Edits to an antibody Fv against a Dyella DUF6881 domain-containing protein

The target was a DUF6881 domain-containing protein from Dyella, possibly a single domain of it: MEYIRVLWKGVGLGYPIEILLEIGPDGYQRRKVERFADGRVALASARFAEGDTRLDETPSPSLAEIDADPEFVAQRMTRMEFERAWNDGFLTRRATS

The starting heavy and light chains, each numbered sequentially, were: VH: QVQLQESGPGLVKPSQTLSLSCTVSGGSVSSSDYVWSWIRQYPGKGLEWIGYIYNNRYTFYNPSLKSRITISQHTSENQFSLKLNSVTVADTAVYYCARSNYEDLPKGAFDIWGQGTMVTVSS VL: QSVLTQPPSASGSPGQSVTISCTGTSSSIFKPNYYSWYQHHPGKAPKLIISENSKRPSGVPDRFSGSKSGNTASLTVSGLQAEDEAEYYCSSFHPQKGFVFGGGTKLTVL

Backbone model:
């Protein structure tokens, strides 16, 4: 499992400003956390997806490929950091539903 | 049912600030369901999106114009406005206000447009 | 350099069908997925005729249809009528540029 934090620079409403990815050994996304400029958080996994937040159906680009694009800043994150963000997003989703 | 109408001066001198208002009828400019945009049409060049405001707080501007644009919401008048600083002849266009649905972003579209107002920049 | 490229003109005779293309630029990370189409008669406001690639708003005749294949959206106008003579613009939402429009296609009904 690989965990990546992606910042998407200069985007408007409807696009996430921060994307957290859990990527399997096969290169496919397993879980995704998207955070938006207005504070909304959306989650996706194989079991559910919120709004338009979806797991990609193609293999994820590498961290290096993402970070090479001037639109993004990509960095490695730990599993523990990802799980914290996932659980915080999950609790916020239930509180706001 | 919902209608949008642009208002403002038809003639502006170079280097001045263009100020336009859009009046919302049959609905509320303060609704969190909608995003309010300005769009312009150049003579012979087609349409250009200028920017939007959402929920009296979140603005997003076309990067090519960003340094010159201010879009504001005026709840008491049920209006939203455009200010475009330091105009030149290149800013001569028909200006439209338009509405889109917040929940349809980013795949949404402008479902309601104003009639448009012609603005000429000339000395 | 427009992000969305349309032919500058198209034509057809009454009762025929015409298809107008709109080709978008994509990157390795961003690929435009949703296109809309507007009809614009001179002196009037643009009118939304297709959203989300293929959805017709209420009141738009079913002779207008939209589709997408790869990075190319298509508007088809079947059963051409004189009032269909107008400019047609495609549009999409770019993450950083916001709403973007094609250069427009002038449809002439012969």
């Amino acid at each position: 499992m690989e965990y990546i934090r992606v910042l998407w620079k200069g985007v408007g409403l409807g696009y996430p400003i921060e994307i957290l990815l859990e990527i399997g050994p096969d290169g496919y996304q397993r879980r995704k956390v998207e955070r938006f400029a207005d504070g909304r958080v959306a989650l996706a996994s194989a079991r559910f997806a919120e709004g338009d937040t979806r797991l990609d159906e193609t293999p994820s680009p590498s961290l290096a490929e993402i970070d090479a694009d001037p639109e993004f800043v990509a960095q490695r994150m730990t599993r523990m950091e990802f799980e914290r963000a996932w659980n915080d997003g999950f609790l916020t989703r239930r509180a706001t539903s | 049912q919902v209608q949008l109408q642009e208002s403002g001066p038809g003639l502006v001198k170079p280097s001045q600030t263009l100020s336009l208002s859009c009046t919302v009828s049959g609905g509320s400019v303060s609704s969190s369901d909608y995003v309010w945009s300005w769009i312009r049409q150049y003579p012979g060049k087609g349409l250009e999106w200028i920017g939007y405001i959402y929920n009296n707080r979140y603005t997003f501007y076309n990067p090519s114009l960003k340094s010159r644009i201010t879009i504001s919401q005026h709840t008491s008048e049920n209006q939203f406005s455009l200010k475009l600083n330091s105009v030149t002849v290149a800013d001569t266009a028909v200006y439209y206000c338009a509405r889109s649905n917040y929940e349809d972003l980013p795949k949404g579209a402008f479902d309601i447009w104003g009639q448009g107002t012609m603005v000429t920049v000339s000395s | 350099q427009s992000v969305l490229t349309q032919p500058p003109s198209a034509s057809g005779s009454p009762g025929q069908s015409v298809t107008i293309s709109c080709t978008g630029t994509s990157s390795s990370i961003f690929k435009p997925n949703y296109y809309s189409w507007y009809q614009h008669h001179p002196g009037k406001a643009p009118k939304l005729i297709i959203s989300e690639n293929s959805k017709r708003p209420s009141g738009v005749p079913d002779r207008f249809s939209g589709s997408k294949s790869g990075n190319t959206a298509s508007l088809t106008v079947s059963g051409l009528q004189a009032e269909d003579e107008a400019e047609y613009y495609c549009s999409s939402f770019h993450p950083q540029k916001g709403f973007v429009f094609g250069g427009g296609t002038k449809l002439t009904v012969l």

All structures and binding effects below are predictions, and none was measured experimentally.

The first mutant combined heavy Y54A and light P95I. Heavy Y54 had rested against target L13, while light P95 had touched target W8 and Y15 and formed a backbone hydrogen bond with target G12. By the model, the mutant was far less likely to bind than the starting design, which remained the parent sequence. No reliable pose emerged, and the effects of removing the tyrosine ring and replacing the rigid proline could not be separated.

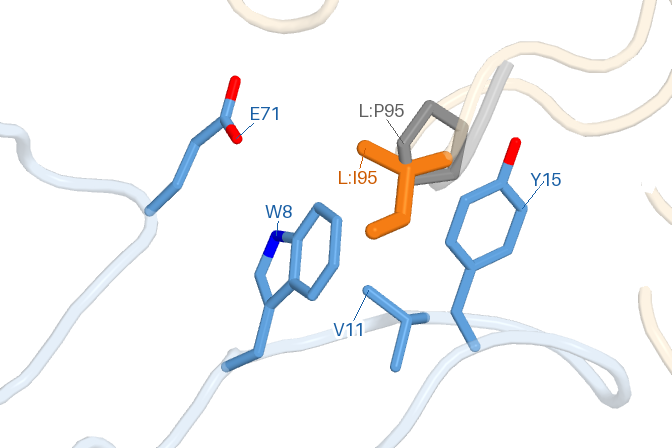
Light P95I laid onto the parent's pose near target W8, V11, Y15 and E71, with the old side chain gray, the new one orange and target residues blue. Dashes in these pictures mark polar contacts in a single prediction; the description keeps to bonds found in a majority of the models.

Heavy S100T and F110L changed two CDR-H3 residues that had no stable contact with the target. The model rated this mutant more likely to bind, and it became the parent sequence. Neither new residue engaged the target, so contacts did not explain the gain; one or both edits may have adjusted the loop's shape.

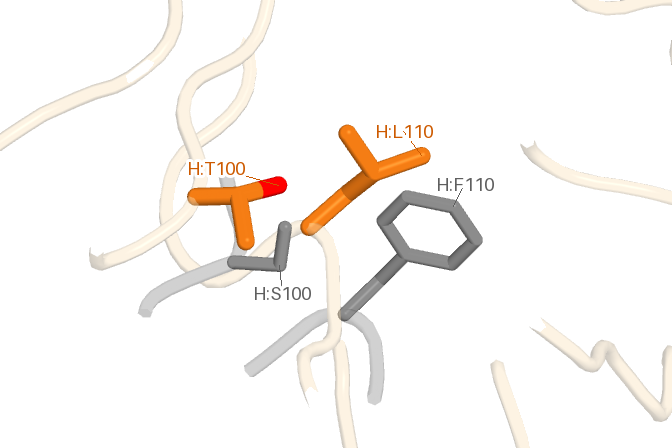
Heavy S100T and F110L, with no target residue close enough to draw.

Light P95I was next tested alone, replacing the CDR-L3 proline that met target W8, G12 and Y15. Binding became far less likely in the model, and the edit was dropped. Isoleucine touched target W8, V11 and Y15, but the backbone bond to G12 disappeared. Proline restricts backbone rotation, and the loop probably benefited more from that restraint than from a larger hydrophobic side chain.

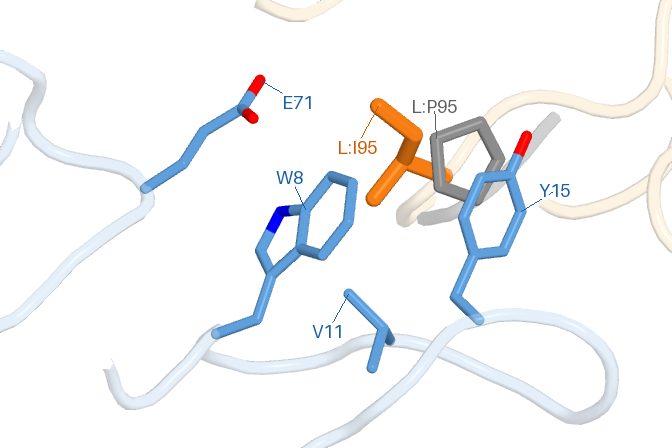
Light P95I near target W8, V11, Y15 and E71.

Heavy Y58L and Y102A removed two tyrosines. Heavy Y58 had lain against target D38, and heavy Y102 had hydrogen-bonded to D38 and touched target L13. The pair was predicted to be far less likely to bind and was set aside. Leucine only grazed target A37 and D38, and alanine made no lasting contact. Losing a hydroxyl suited to the aspartate plausibly contributed, although neither edit was isolated.

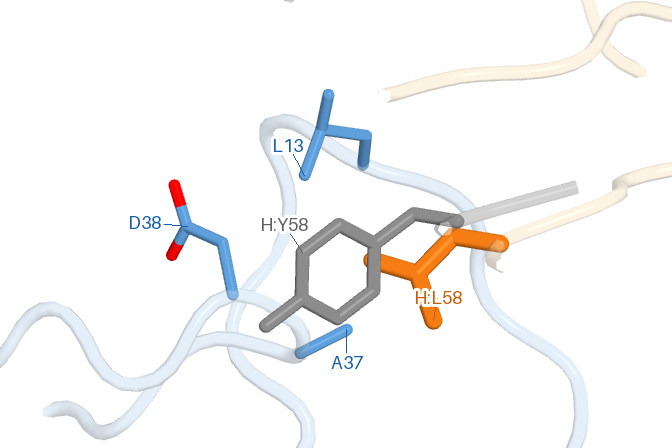
Heavy Y58L near target L13, A37 and D38.

Another mutant paired heavy Y102H, at the tyrosine contacting target L13 and D38, with heavy L105I, at a leucine also touching L13. Its modelled likelihood of binding fell sharply, leaving the parent sequence unchanged. Both replacements merely brushed their former partners, and the backbone bonds from light F93 and P95 to target Y15 and G12 vanished. The shorter histidine, the differently branched isoleucine or both may have unseated this target loop.

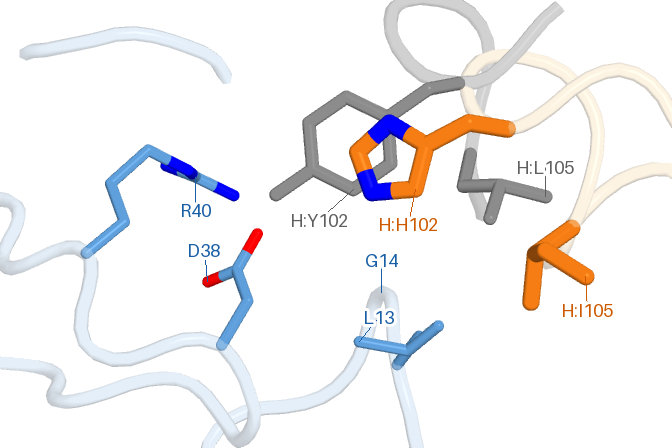
Heavy Y102H and L105I near target L13, G14, D38 and R40.

Heavy Y52R replaced a CDR-H2 tyrosine that pressed on target L13 and hydrogen-bonded to its backbone. The model judged it much less likely to bind, and it was discarded. No dependable pose was obtained, but a long, charged side chain was presumably a poor neighbour for the nonpolar leucine.

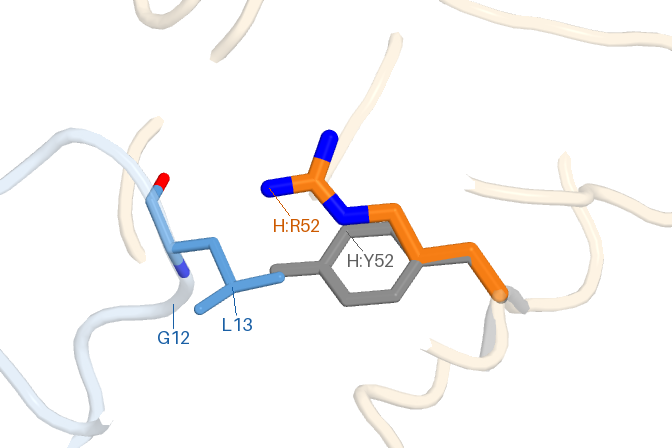
Heavy Y52R laid onto the parent's pose near target G12 and L13.

Heavy F60I altered the CDR-H2 residue lying across target G10, V11 and G12. This mutant was far less likely to bind, by the model, and was not kept. Its pose was uncertain. Glycines leave the backbone exposed, and a flat ring probably covered that surface better than a branched side chain could.

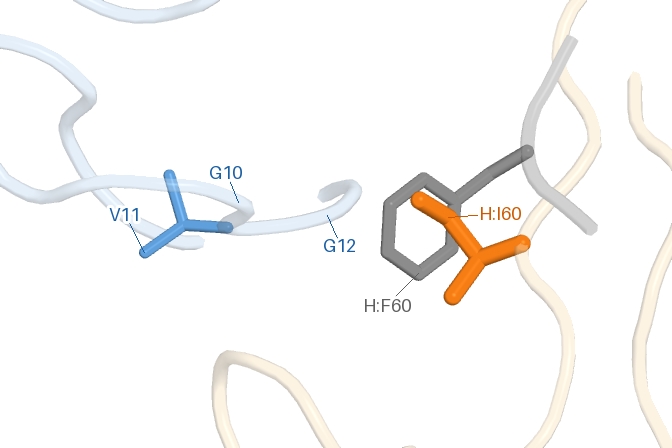
Heavy F60I near target G10, V11 and G12.

Light F93L changed a CDR-L3 residue that touched target Y15 and bonded to it through its own backbone. The model found the mutant far more likely to bind, and it became the parent sequence. Leucine preserved both interactions. Heavy Y102 gained a hydrogen bond to target R40, heavy P106 reached target D52 and light S28 met target W8, while light Q96 left target V11 and E71. The smaller side chain may have let the surrounding loops settle more closely.

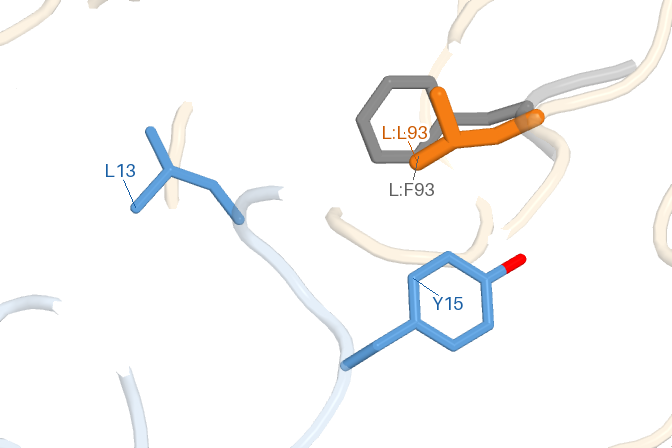
Light F93L near target L13 and Y15.

Heavy F60Y added a hydroxyl to the ring covering target G10, V11 and G12. In the model, binding was about as likely as before, so the parent sequence stood. Tyrosine kept those contacts and hydrogen-bonded to the backbone of G10. The ring seemed to be what mattered, with the new bond perhaps only repaying the cost of removing water from the hydroxyl.

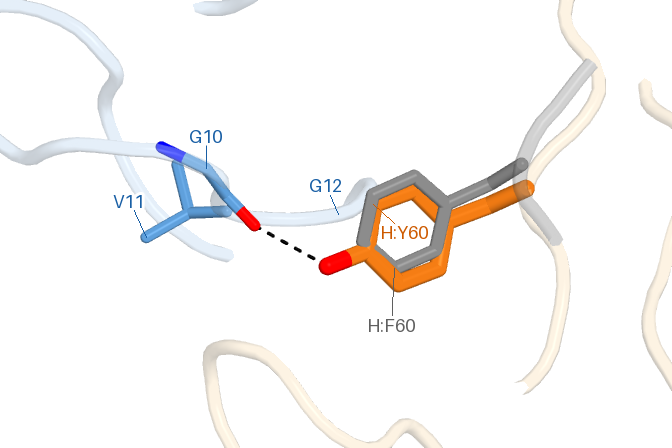
Heavy F60Y near target G10, V11 and G12.

Light F30Q replaced a CDR-L1 phenylalanine nestled among target V6, W8, I19, I66 and F72. The mutant was predicted to be less likely to bind and was dropped. Glutamine held no stable contact, light S28 lost target W8, and light K31 lost both W8 and target Y15. A polar amide probably could not anchor the loop in this hydrophobic patch.

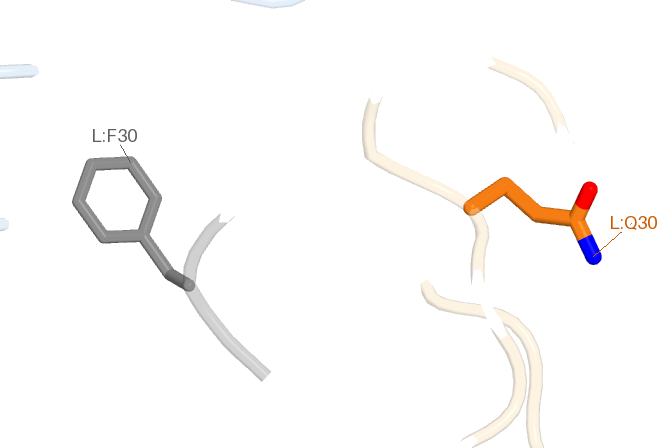
Light F30Q, with the old binder laid onto the new pose and no target residue close enough to draw.

Light Y34R and P95K introduced positive charges in place of a tyrosine hydrogen-bonded to target D52 and the proline contacting target W8, G12 and Y15. By the model, binding was less likely, and neither edit was retained. Arginine formed a salt bridge with target D52, and lysine formed one with target E71 while keeping the proline's contacts. Heavy P106, however, lost target G14 and Y15. The charge pairs apparently did not offset lost packing or loop rigidity.

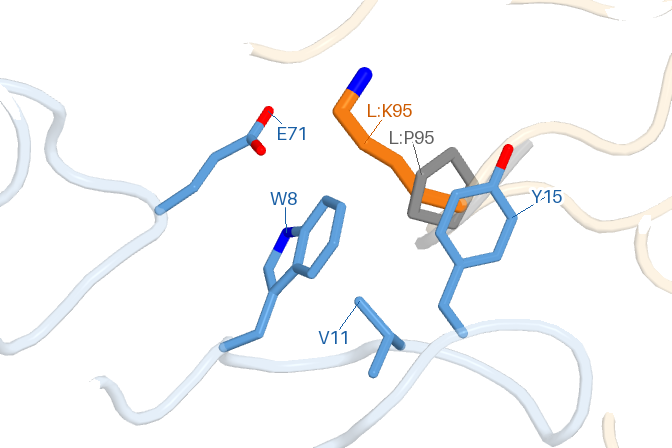
Light P95K near target W8, V11, Y15 and E71.

Light P95I was then combined with light Q96K. The proline had met target W8, G12 and Y15, and the glutamine had touched target G10 and hydrogen-bonded to the backbone of target K9. The model scored the pair as far less likely to bind, so the parent sequence stayed. Both hydrogen bonds survived, isoleucine added target V11, and lysine moved from G10 to target E71. These contacts did not explain the drop, which suggested that proline's value went beyond the G12 bond.

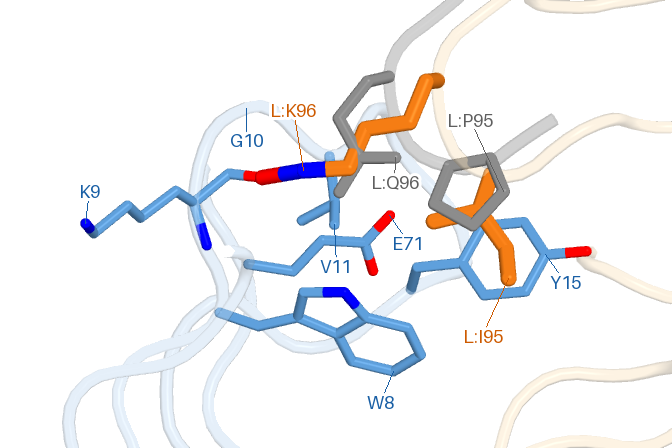
Light P95I and Q96K near target W8, K9, G10, V11, Y15 and E71.

Heavy Y52Q and light L93I changed residues that packed against and hydrogen-bonded to target L13 and Y15, respectively. The mutant was roughly as likely to bind in the model and did not replace the parent sequence. Glutamine scarcely reached L13, isoleucine kept the Y15 interactions, and light Q96 gained a hydrogen bond to target E71. Heavy Y52 thus appeared replaceable by a neutral residue, unless the other changes masked a loss.

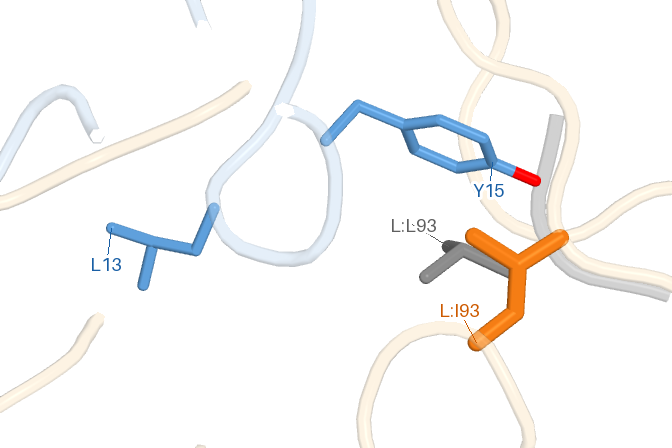
Light L93I near target L13 and Y15.

Heavy F60S with light P95I removed the ring over target G10, V11 and G12 and the proline at target W8, G12 and Y15. The predicted chance of binding was much lower, and the mutant was discarded. Serine made no persistent contact, and isoleucine kept W8 and Y15 without the G12 bond. Because light P95I had caused a large drop alone, the serine's share was unclear.

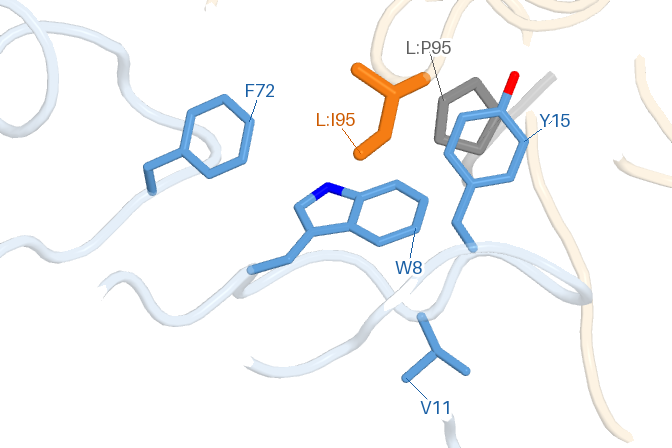
Light P95I near target W8, V11, Y15 and F72.

Heavy F60P and light L93I replaced the phenylalanine on target G10, V11 and G12 and the leucine on target Y15. The model considered this mutant less likely to bind, and it was not carried forward. Proline reached only V11, while isoleucine held Y15 and added target L13. Heavy Y52 and light P95 gained bonds to the V11 backbone, but heavy Y54 left L13, and heavy P106 and light K31 left target D52. Loss of the ring was the likelier cause, since light L93I had appeared in a neutral mutant.

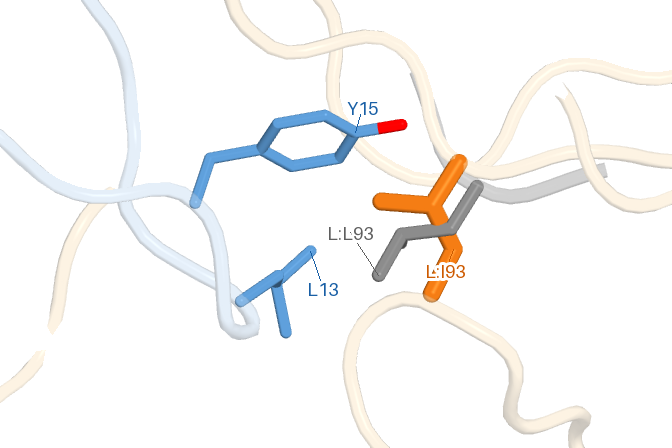
Light L93I near target L13 and Y15.

Light F30H exchanged the ring seated among target V6, W8, I19, I66 and F72 for another aromatic. Binding was less likely by the model, and phenylalanine was retained. Histidine touched only W8, which light S28 and K31 no longer reached, although light Q96 gained a bond to target E71. Together with light F30Q, this suggested that the patch required hydrophobic bulk that a smaller, polar ring lacked.

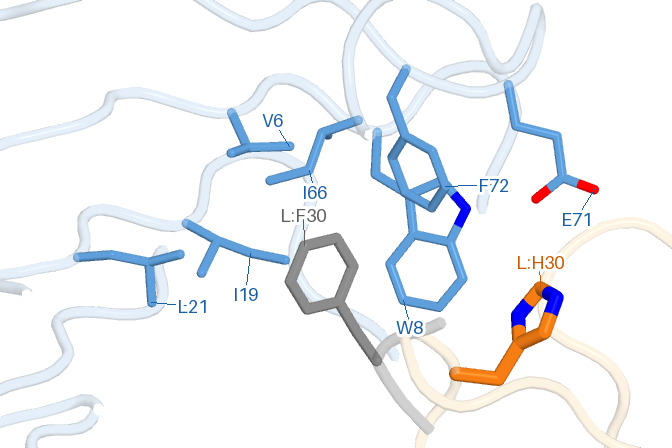
Light F30H near target V6, W8, I19, L21, I66, E71 and F72.

Heavy L105H and light S28F altered a leucine resting on target L13 and G14 and a serine touching target W8. The model put this mutant's chance of binding below that of the parent sequence, which was kept. Histidine shifted to target D52, and light K31 lost its salt bridge to that residue. Phenylalanine still touched only W8. Uncovering L13 and G14 may have been costly, although the edits were not tested separately.

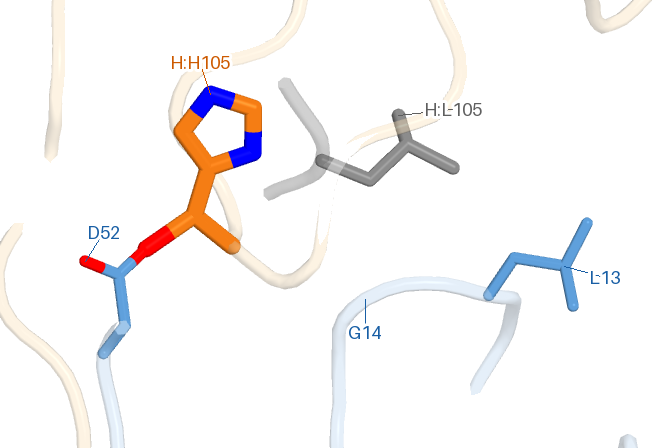
Heavy L105H near target L13, G14 and D52.

The best design carried heavy S100T, heavy F110L and light F93L. By the model, it was far more likely to bind than the starting design, and its interface was predicted with confidence.

Its sequence was: VH: QVQLQESGPGLVKPSQTLSLSCTVSGGSVSSSDYVWSWIRQYPGKGLEWIGYIYNNRYTFYNPSLKSRITISQHTSENQFSLKLNSVTVADTAVYYCARTNYEDLPKGALDIWGQGTMVTVSS VL: QSVLTQPPSASGSPGQSVTISCTGTSSSIFKPNYYSWYQHHPGKAPKLIISENSKRPSGVPDRFSGSKSGNTASLTVSGLQAEDEAEYYCSSLHPQKGFVFGGGTKLTVL

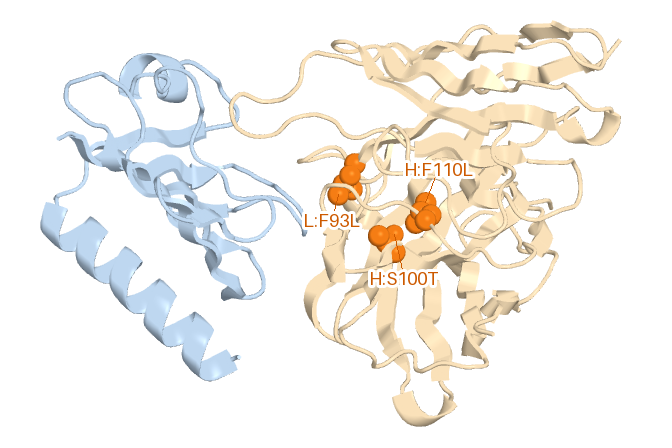
The final complex, with the target pale blue, the binder pale orange and side chains differing from the start as orange spheres.

Overall, the predictions favored a binder that enclosed the target loop from K9 to P16 and filled the adjacent hydrophobic patch. That meant an aromatic ring at heavy 60 over target G10 to G12, proline at light 95 beside target W8 and Y15, and phenylalanine at light 30 against target V6, W8, I19, I66 and F72. Light 93 did better with leucine than phenylalanine at target Y15, and the pairing of heavy T100 and L110 helped without direct contact. Mutants with paired edits also supported, less firmly, leucine at heavy 105 and tyrosines at heavy 54 and 58 around target L13, and tyrosine at heavy 102 for bonding to target D38 and R40. Light K31 and Y34 supplied polar partners for target D52. The predictions disfavored polar residues at light 30, nonaromatic residues at heavy 60, arginine at heavy 52 and replacement of light P95, even in a mutant that gained salt bridges.